The target is a DNA glycosylase/AP lyase H2TH DNA-binding domain-containing protein from Actinomycetota.

Target sequence: MDQARLAGVGNLIADEALWKAGLDPRRPASSLTTAETRRLHRHLRAVVSDLLERGGSHLGDLLAARVPGGRCPRDGEPLARDQVGGRTTWWCPRHQR

Starting nanobody binder, numbered sequentially along its chain: EVQLVESGGGQVETGGSLRLSCQASGSLSSLWIVAWFRQRPGKEREFVATIYILDGITTYGSSVKGRFTISRDNAKSTVYLQMNSLKPEDTAVYYCYAFSPRGESWGQGTQVTVSS

The predicted pose of the binder on its target:
Amino acid sequence: MDQARLAGVGNLIADEALWKAGLDPRRPASSLTTAETRRLHRHLRAVVSDLLERGGSHLGDLLAARVPGGRCPRDGEPLARDQVGGRTTWWCPRHQR
Amino acid sequence: EVQLVESGGGQVETGGSLRLSCQASGSLSSLWIVAWFRQRPGKEREFVATIYILDGITTYGSSVKGRFTISRDNAKSTVYLQMNSLKPEDTAVYYCYAFSPRGESWGQGTQVTVSS
Repeated sequence: MDQARLAGVGNLIADEALWKAGLDPRRPASSLTTAETRRLHRHLRAVVSDLLERGGSHLGDLLAARVPGGRCPRDGEPLARDQVGGRTTWWCPRHQR
Repeated sequence: EVQLVESGGGQVETGGSLRLSCQASGSLSSLWIVAWFRQRPGKEREFVATIYILDGITTYGSSVKGRFTISRDNAKSTVYLQMNSLKPEDTAVYYCYAFSPRGESWGQGTQVTVSS
């Protein structure tokens, strides 16, 4: 199997979980409230289940939009893209706070 | 960036047991998940087990549920995969995977061979 294909799965997990949780990927972890942390963890479990444990049978809602010119599937907002923690990160600047 | 080193692979008879170890270069508390994947001969890499570091919840692939147990030792920065009731179809290279929002890492893999 191509190691490089699986090396990118973590970025998909992070982008999808933060997008579902409505959390800005640029926020430091120390800034999350207990409620925000619980919400992120809940979505992380769902995303990991779908992408890793079920062989990616459902690729998530954000994946297809992670392209130049892509828009948030929820809001229609153009997705932001930037390096966050050294990783190319995509997010919706309208609902991810 | 966390580095992962697997160990504990080897050859074992059908019905036997092995325990794999995945030692992380830093504290496990900085990670969100640690997982095991495997690559069987001629197949794509597939999911085996996950441990969620924050709450200790574990999940398993259907082909290994009931036979494999993932666990951790925070003091040793190590995650384990206990493999019981091994079958020839469990023969694979087993890879450790770790993920946090700051990045992901793969180990080099350790070979497990189950002879009939």

Every structure and effect described here rests on a computed prediction of the interface, not on measurement.

Q: Would Y97T+F99Y be preferred over the starting design, the first template, for engaging the target?

A: No, the template is predicted to bind better. In the binder's CDR3, Y97 lies against target V9 and hydrogen-bonds to the G10 backbone, while F99 covers target G10, I13 and A14. The variant has no reliable placement. Threonine may be too short, or the added hydroxyl at 99 may suit a nonpolar patch poorly.

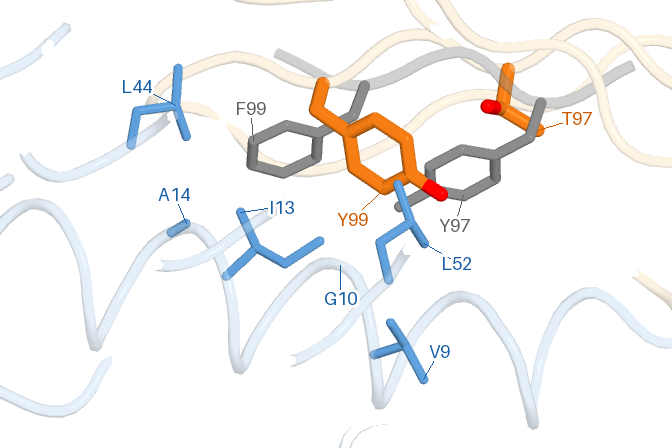
Y97T+F99Y near target V9, G10, I13 and A14, with old side chains gray, new ones orange and target residues blue. Dashes in these pictures mark polar contacts in a single prediction; the text follows the consensus of the predictions, so the two can differ.

Q: What's the predicted binding verdict on Y52L+L54T?

A: Unfavorable: weaker binding. In CDR2, Y52 rests on target R45 and V48, and L54 on target H41, all along one helix. With both side chains smaller, no dependable pose emerges. Reduced coverage of the helix is a plausible cause, though neither change is tested alone.

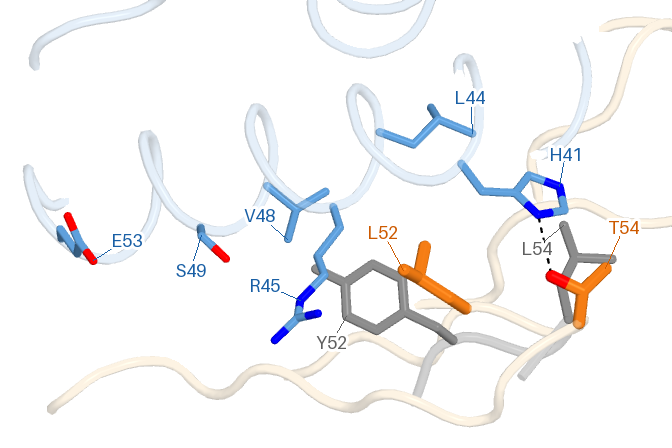
Y52L+L54T beside target H41, R45 and V48.

Q: Verdict on F99P+E104F?

A: Detrimental, by prediction. The template's E104, in CDR3, hydrogen-bonds to the backbone of target G8 and G10, which phenylalanine's side chain cannot do. Proline at 99 removes the ring over target I13 and constrains the loop. Either could explain why the variant finds no convincing pose.

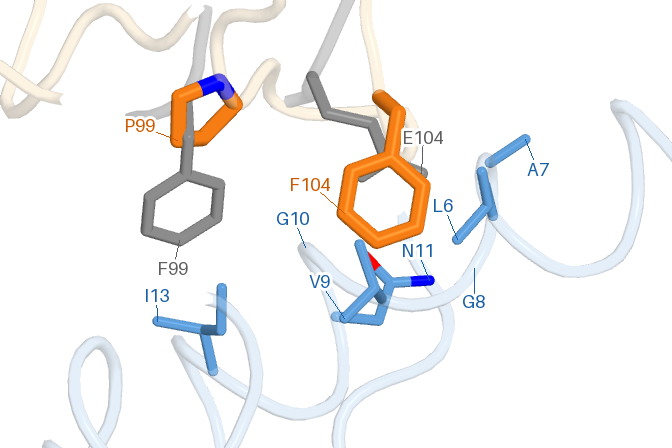
F99P+E104F laid onto the earlier pose, near target G8, G10 and I13.

Q: How is G103N expected to change binding to the target?

A: It boosts predicted binding and becomes the template. This CDR3 position only grazes target R87, before and after, but neighboring E104 gains a salt bridge to that arginine. The benefit may be indirect, with a less flexible residue helping to position the loop.

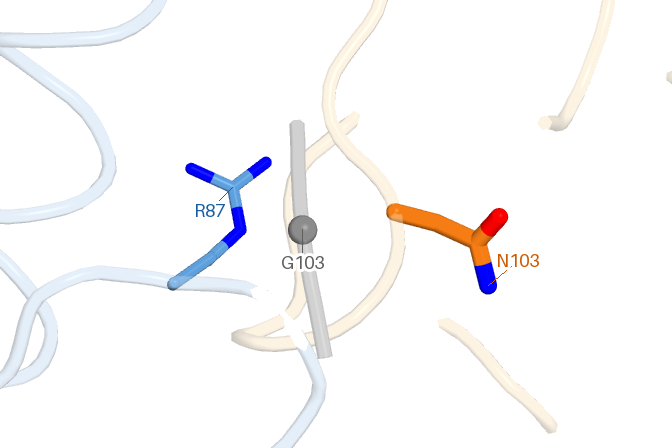
G103N next to target R87.

Q: How does L54I+P101V stack up against the template on predicted binding?

A: Roughly level, so the template stays. Isoleucine meets target H41 as leucine does. In CDR3, V101 loses proline's contact with target A14 but keeps the backbone hydrogen bond to target R87. Binder Y97 picks up a bond to the target G10 backbone, while D55 loses its salt bridge to target R45, so gains and losses may cancel.

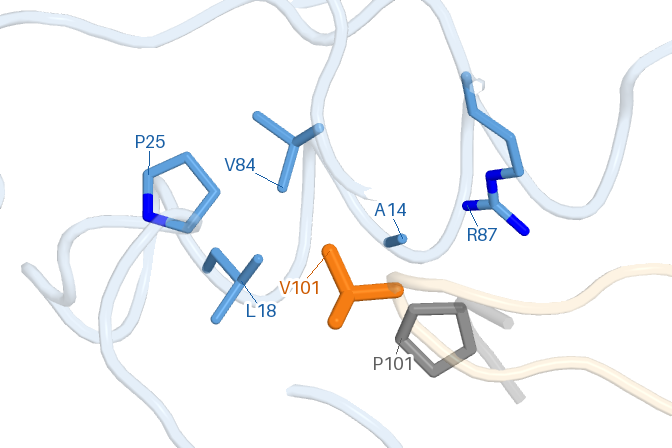
P101V near target A14, V84 and R87.

Q: Would R102L be expected to bind less well than the template?

A: No, about as well, and it is not kept. The CDR3 arginine only brushes target G85, whereas leucine settles against it. Neither the positive charge nor the added contact seems to count for much here.

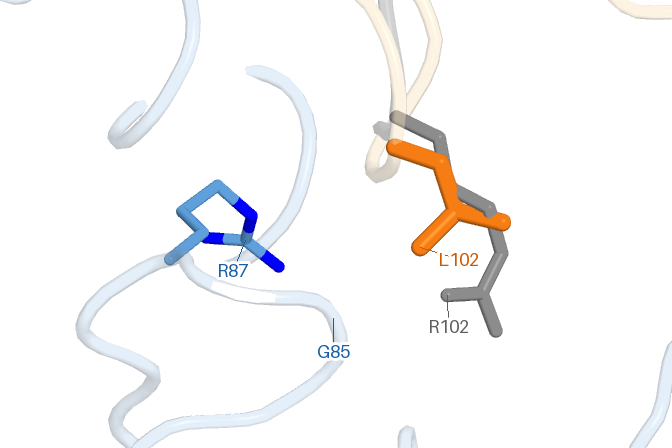
R102L beside target G85 and R87.

Q: Would E104Q be preferred over the template?

A: No, the template is predicted to bind better. Binder E104 hydrogen-bonds to the target G10 backbone and pairs with target R87. Glutamine has a similar shape but no charge, and the variant cannot be placed with confidence. This template probably leans on the salt bridge.

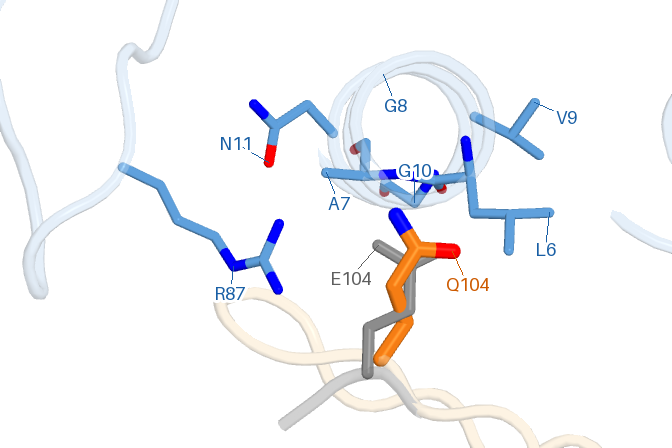
E104Q laid onto the earlier pose, near target G10 and R87.

Q: What's the predicted binding verdict on I33F+E104Q?

A: Favorable: stronger binding, and both changes enter the template. In CDR1, I33 reaches only target V48, while F33 spans target L44, V48 and L52. Q104 leans on target G10 without glutamate's polar bonds. Since E104Q alone does worse, the credit goes to I33F, whose ring probably fills out this hydrophobic helix face.

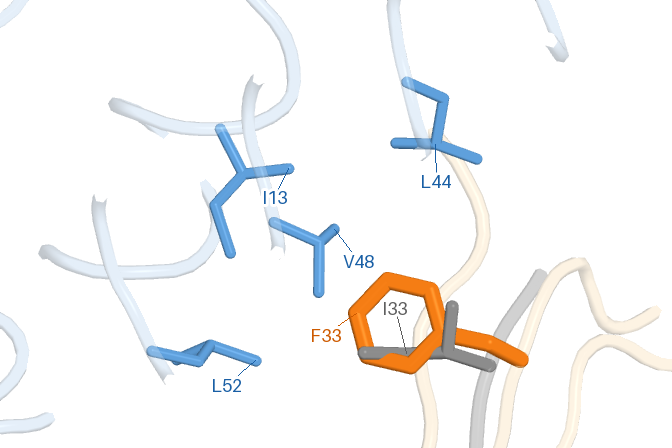
I33F against target I13, L44, V48 and L52.

Q: Verdict on L54E+Q104E?

A: Neutral in the prediction, so neither is kept. E54 trades leucine's nonpolar contact for a hydrogen bond to target H41 and a salt bridge to target R45, and E104 regains its bond to the target G10 backbone. The pose shifts, however: binder F33 and F37 leave target L52, and F47 moves from target E53 to V48 and L51. The rearrangement may offset the new bonds.

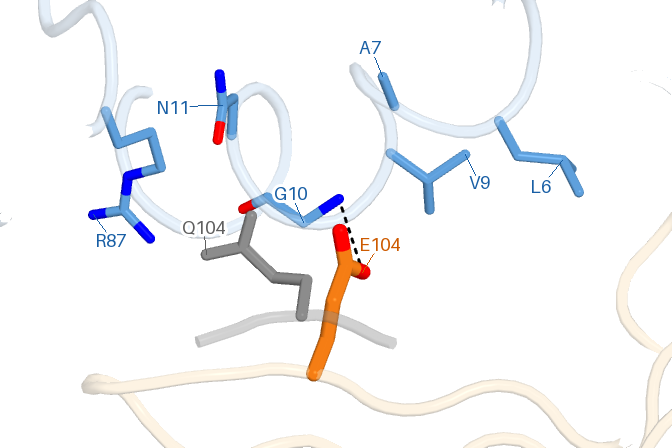
Q104E near target G10, N11 and R87.

Q: What does F99L do to predicted binding?

A: It strengthens it, and L99 joins the template. Leucine keeps target G10 and I13 but gives up A14, which binder W32 now contacts. Q104 exchanges its packing on target G10 for a hydrogen bond to the target A7 backbone. A smaller hydrophobic residue may let its neighbors fit better.

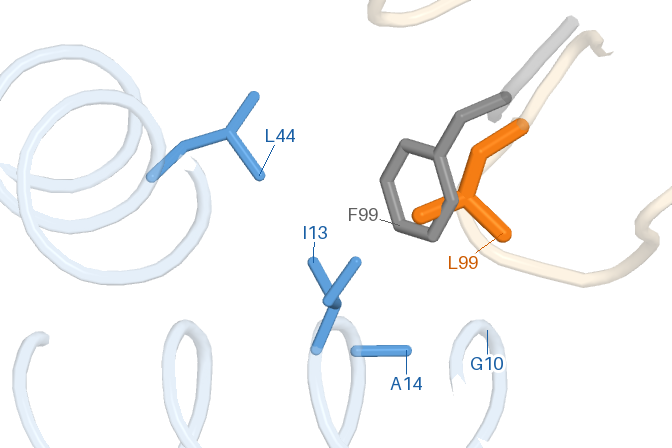
F99L facing target G10, I13 and A14.

Q: Where does S30R+Y52F stand against the template on predicted binding?

A: About even, leaving the template unchanged. Position 30, in CDR1, makes no lasting target contact as either residue. F52 covers target H41, L44, R45 and V48 just as tyrosine does, and binder Y97 gains contact with target V9. At 52, the ring appears to matter more than the hydroxyl.

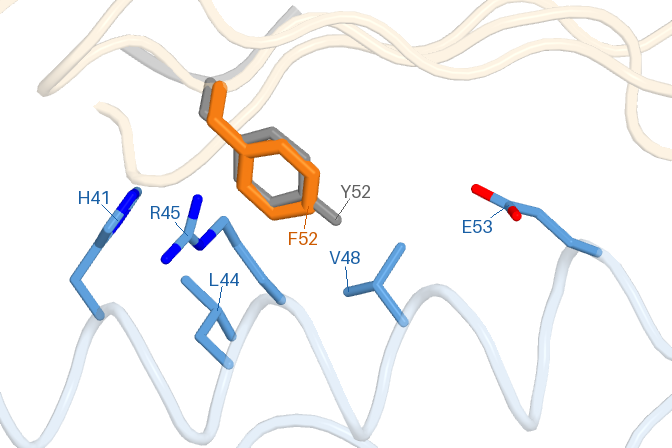
Y52F along target H41, L44, R45 and V48.

Q: Would P101G be expected to bind less well than the template?

A: No, about as well, and P101 stays. Glycine loses the backbone hydrogen bond to target R87 and only skims target G10 and A14. Meanwhile binder R102 gains contact with target A14 and a salt bridge to target D15, and Y97 meets target V9. The loop seems to swap one set of contacts for a comparable one.

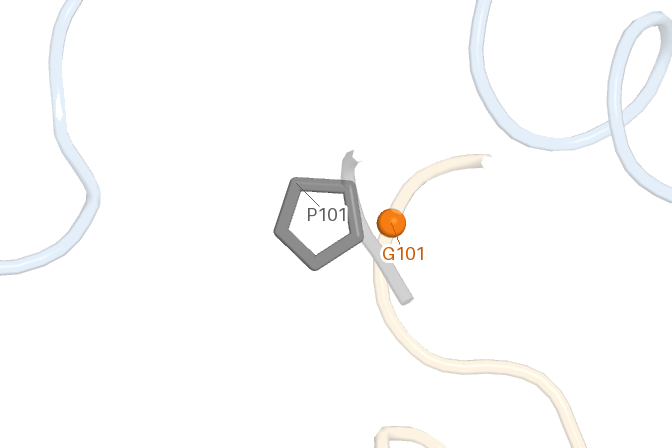
P101G, with no target residue close enough to be drawn.

Q: Would T50H+D55Q be preferred over the template?

A: No, the template is predicted to bind far better. Both CDR2 residues make only glancing contacts in this template, T50 with target E53 and D55 with target H41 and R45. Such light contacts don't explain why the variant loses any reliable pose. Histidine might crowd the interface, or the negative charge near target R45 might be missed.

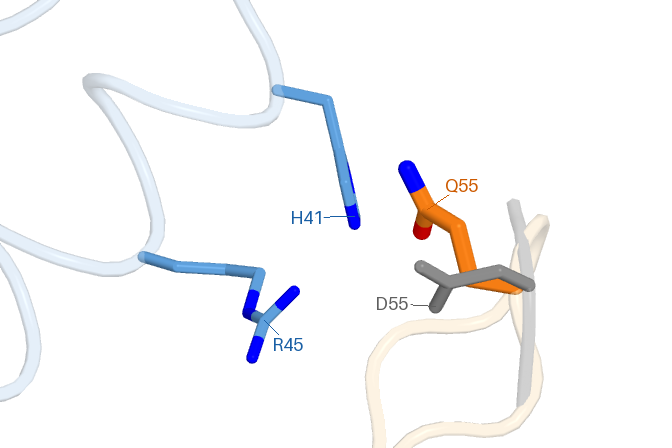
D55Q laid onto the earlier pose, near target H41 and R45.

Q: What's the predicted binding verdict on L99I?

A: Unfavorable: much weaker binding. Isoleucine touches the same target residues, G10 and I13. Binder Q104 trades its bond to the target A7 backbone for contact with G10, and Y97 gains a bond to the G10 backbone. These shifts don't account for so large a drop. Isoleucine's branch close to the backbone may fit poorly here.

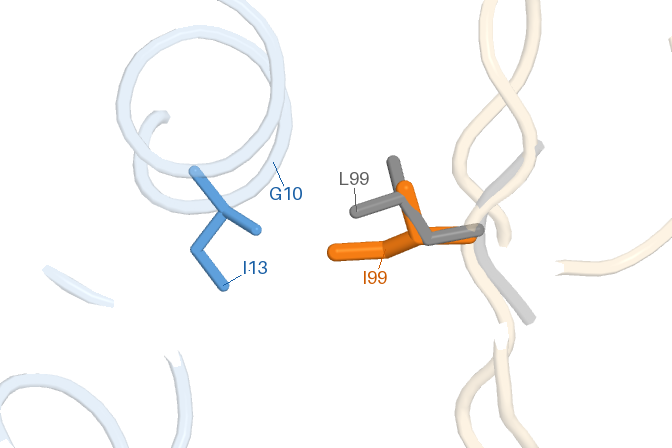
L99I facing target G10 and I13.

Q: Verdict on I57V?

A: Neutral, as modelled, so I57 remains. In CDR2, isoleucine lies against target R45, which the shorter valine hardly reaches, while binder L54 gains contact with target T37. The extra carbon at 57 seems dispensable.

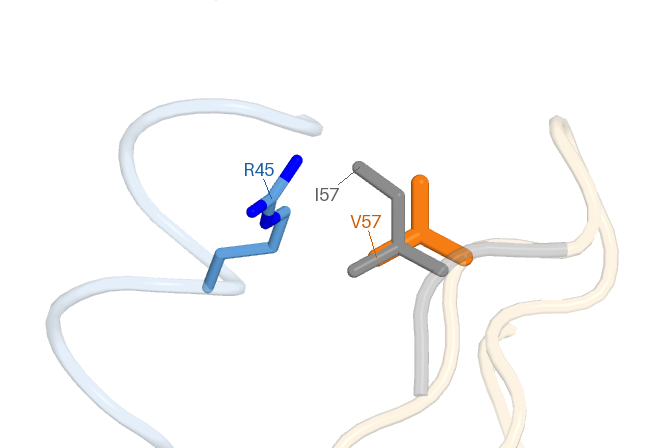
I57V beside target R45.

Q: How is Q104F expected to change binding?

A: It sharply erodes predicted binding. In the template, Q104 hydrogen-bonds to the backbone of target A7 and G10. Phenylalanine offers bulk without hydrogen-bonding groups, and no credible pose remains. This stretch of exposed target backbone appears to need a polar partner.

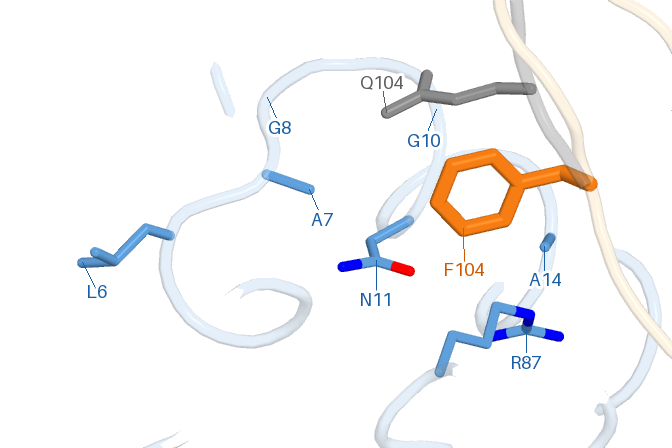
Q104F near target A7, G8, G10 and N11.

Q: How does L54F+L99S stack up against the template on predicted binding?

A: Behind it. F54 extends from target H41 to L44 and R45, but S99 scarcely reaches target G10 and I13. Several neighbors rearrange, with binder W32 moving from target L40 to I13 and Y52 losing target L44. Lost hydrophobic bulk at 99 is a plausible cause, although the two changes are not separated.

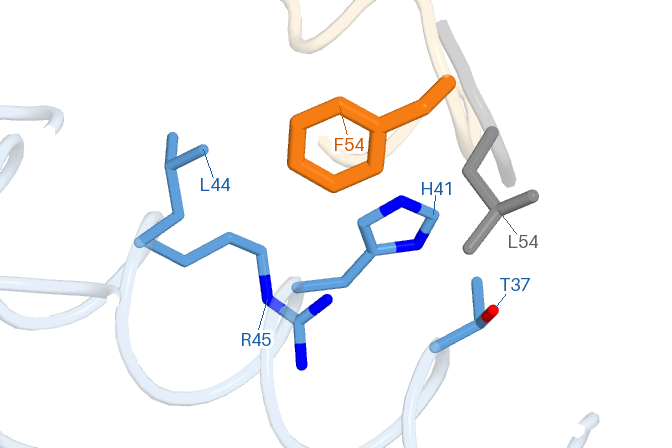
L54F beside target H41, L44 and R45.

Q: Would S30R+S100G be expected to bind less well than the template?

A: No, it is predicted to bind better, and both changes are kept. R30 stays clear of the target. In CDR3, S100 has no stable contact, whereas G100 makes a backbone hydrogen bond to target R87. Binder Q104 also switches from the target A7 backbone to N11. Glycine's flexibility is the likelier cause, since S30R with Y52F is neutral, but S100G is never tested alone.

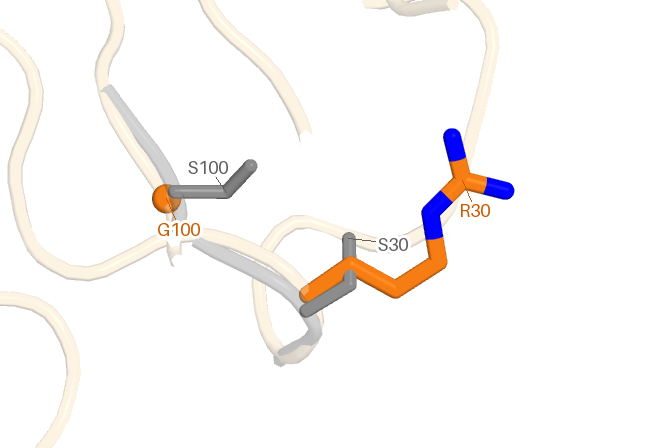
S30R+S100G, with no target residue close enough to be drawn.

Q: Would Y97R be preferred over the template?

A: No, the template is predicted to bind far better. Binder Y97 hydrogen-bonds to the target G10 backbone, and with arginine there the complex has no trustworthy pose. Arginine can donate hydrogen bonds too, so the trouble may be its charge or the loss of the rigid ring.

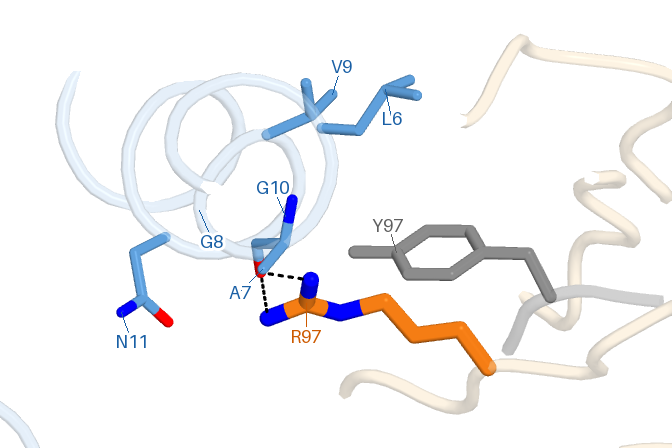
Y97R near target L6, V9 and G10.

The best design overall is the template from step 18, carrying S30R+I33F+F99L+S100G+G103N+E104Q. It is predicted to bind far better than the starting design, with moderate confidence in its interface.

Final sequence: EVQLVESGGGQVETGGSLRLSCQASGSLSRLWFVAWFRQRPGKEREFVATIYILDGITTYGSSVKGRFTISRDNAKSTVYLQMNSLKPEDTAVYYCYALGPRNQSWGQGTQVTVSS

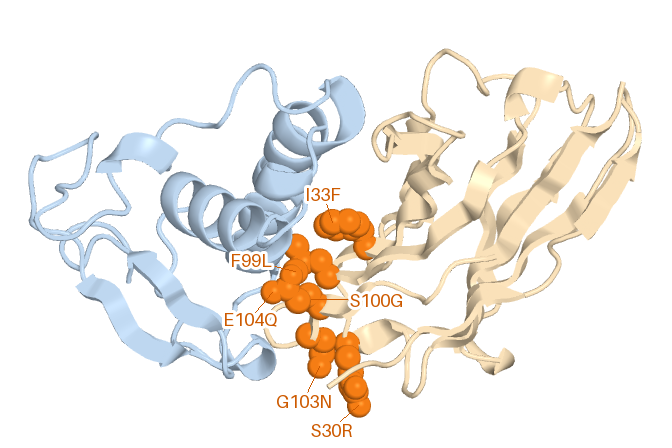
The final complex, with the target pale blue, the binder pale orange and side chains that differ from the start as orange spheres.

The predictions favor broad hydrophobic coverage of the target's helices. Phenylalanine at binder position 33 spans target I13, L44, V48 and L52, flanked by W32 on target A14, L40 and L44. Framework residues, untested here, extend the surface: binder F37 and F47 meet target L52, and binder R45 and W106 meet target L6. In CDR2, the predictions favor keeping an aromatic ring at 52, along with T50 and D55, the latter pairing with target H41 and R45 in the final design. Positions 54 and 57 appear more tolerant.

Around target G10, the predictions favor tyrosine at binder position 97, leucine at 99 and a polar glutamine or glutamate at 104, with glutamine tolerated once F33 is present. Near target R87 they favor N103 and probably G100, apparently for loop shape, while 101 and 102 accept the substitutions tried. The clearest changes to avoid are arginine at 97, isoleucine at 99, phenylalanine at 104 and the T50H+D55Q pair.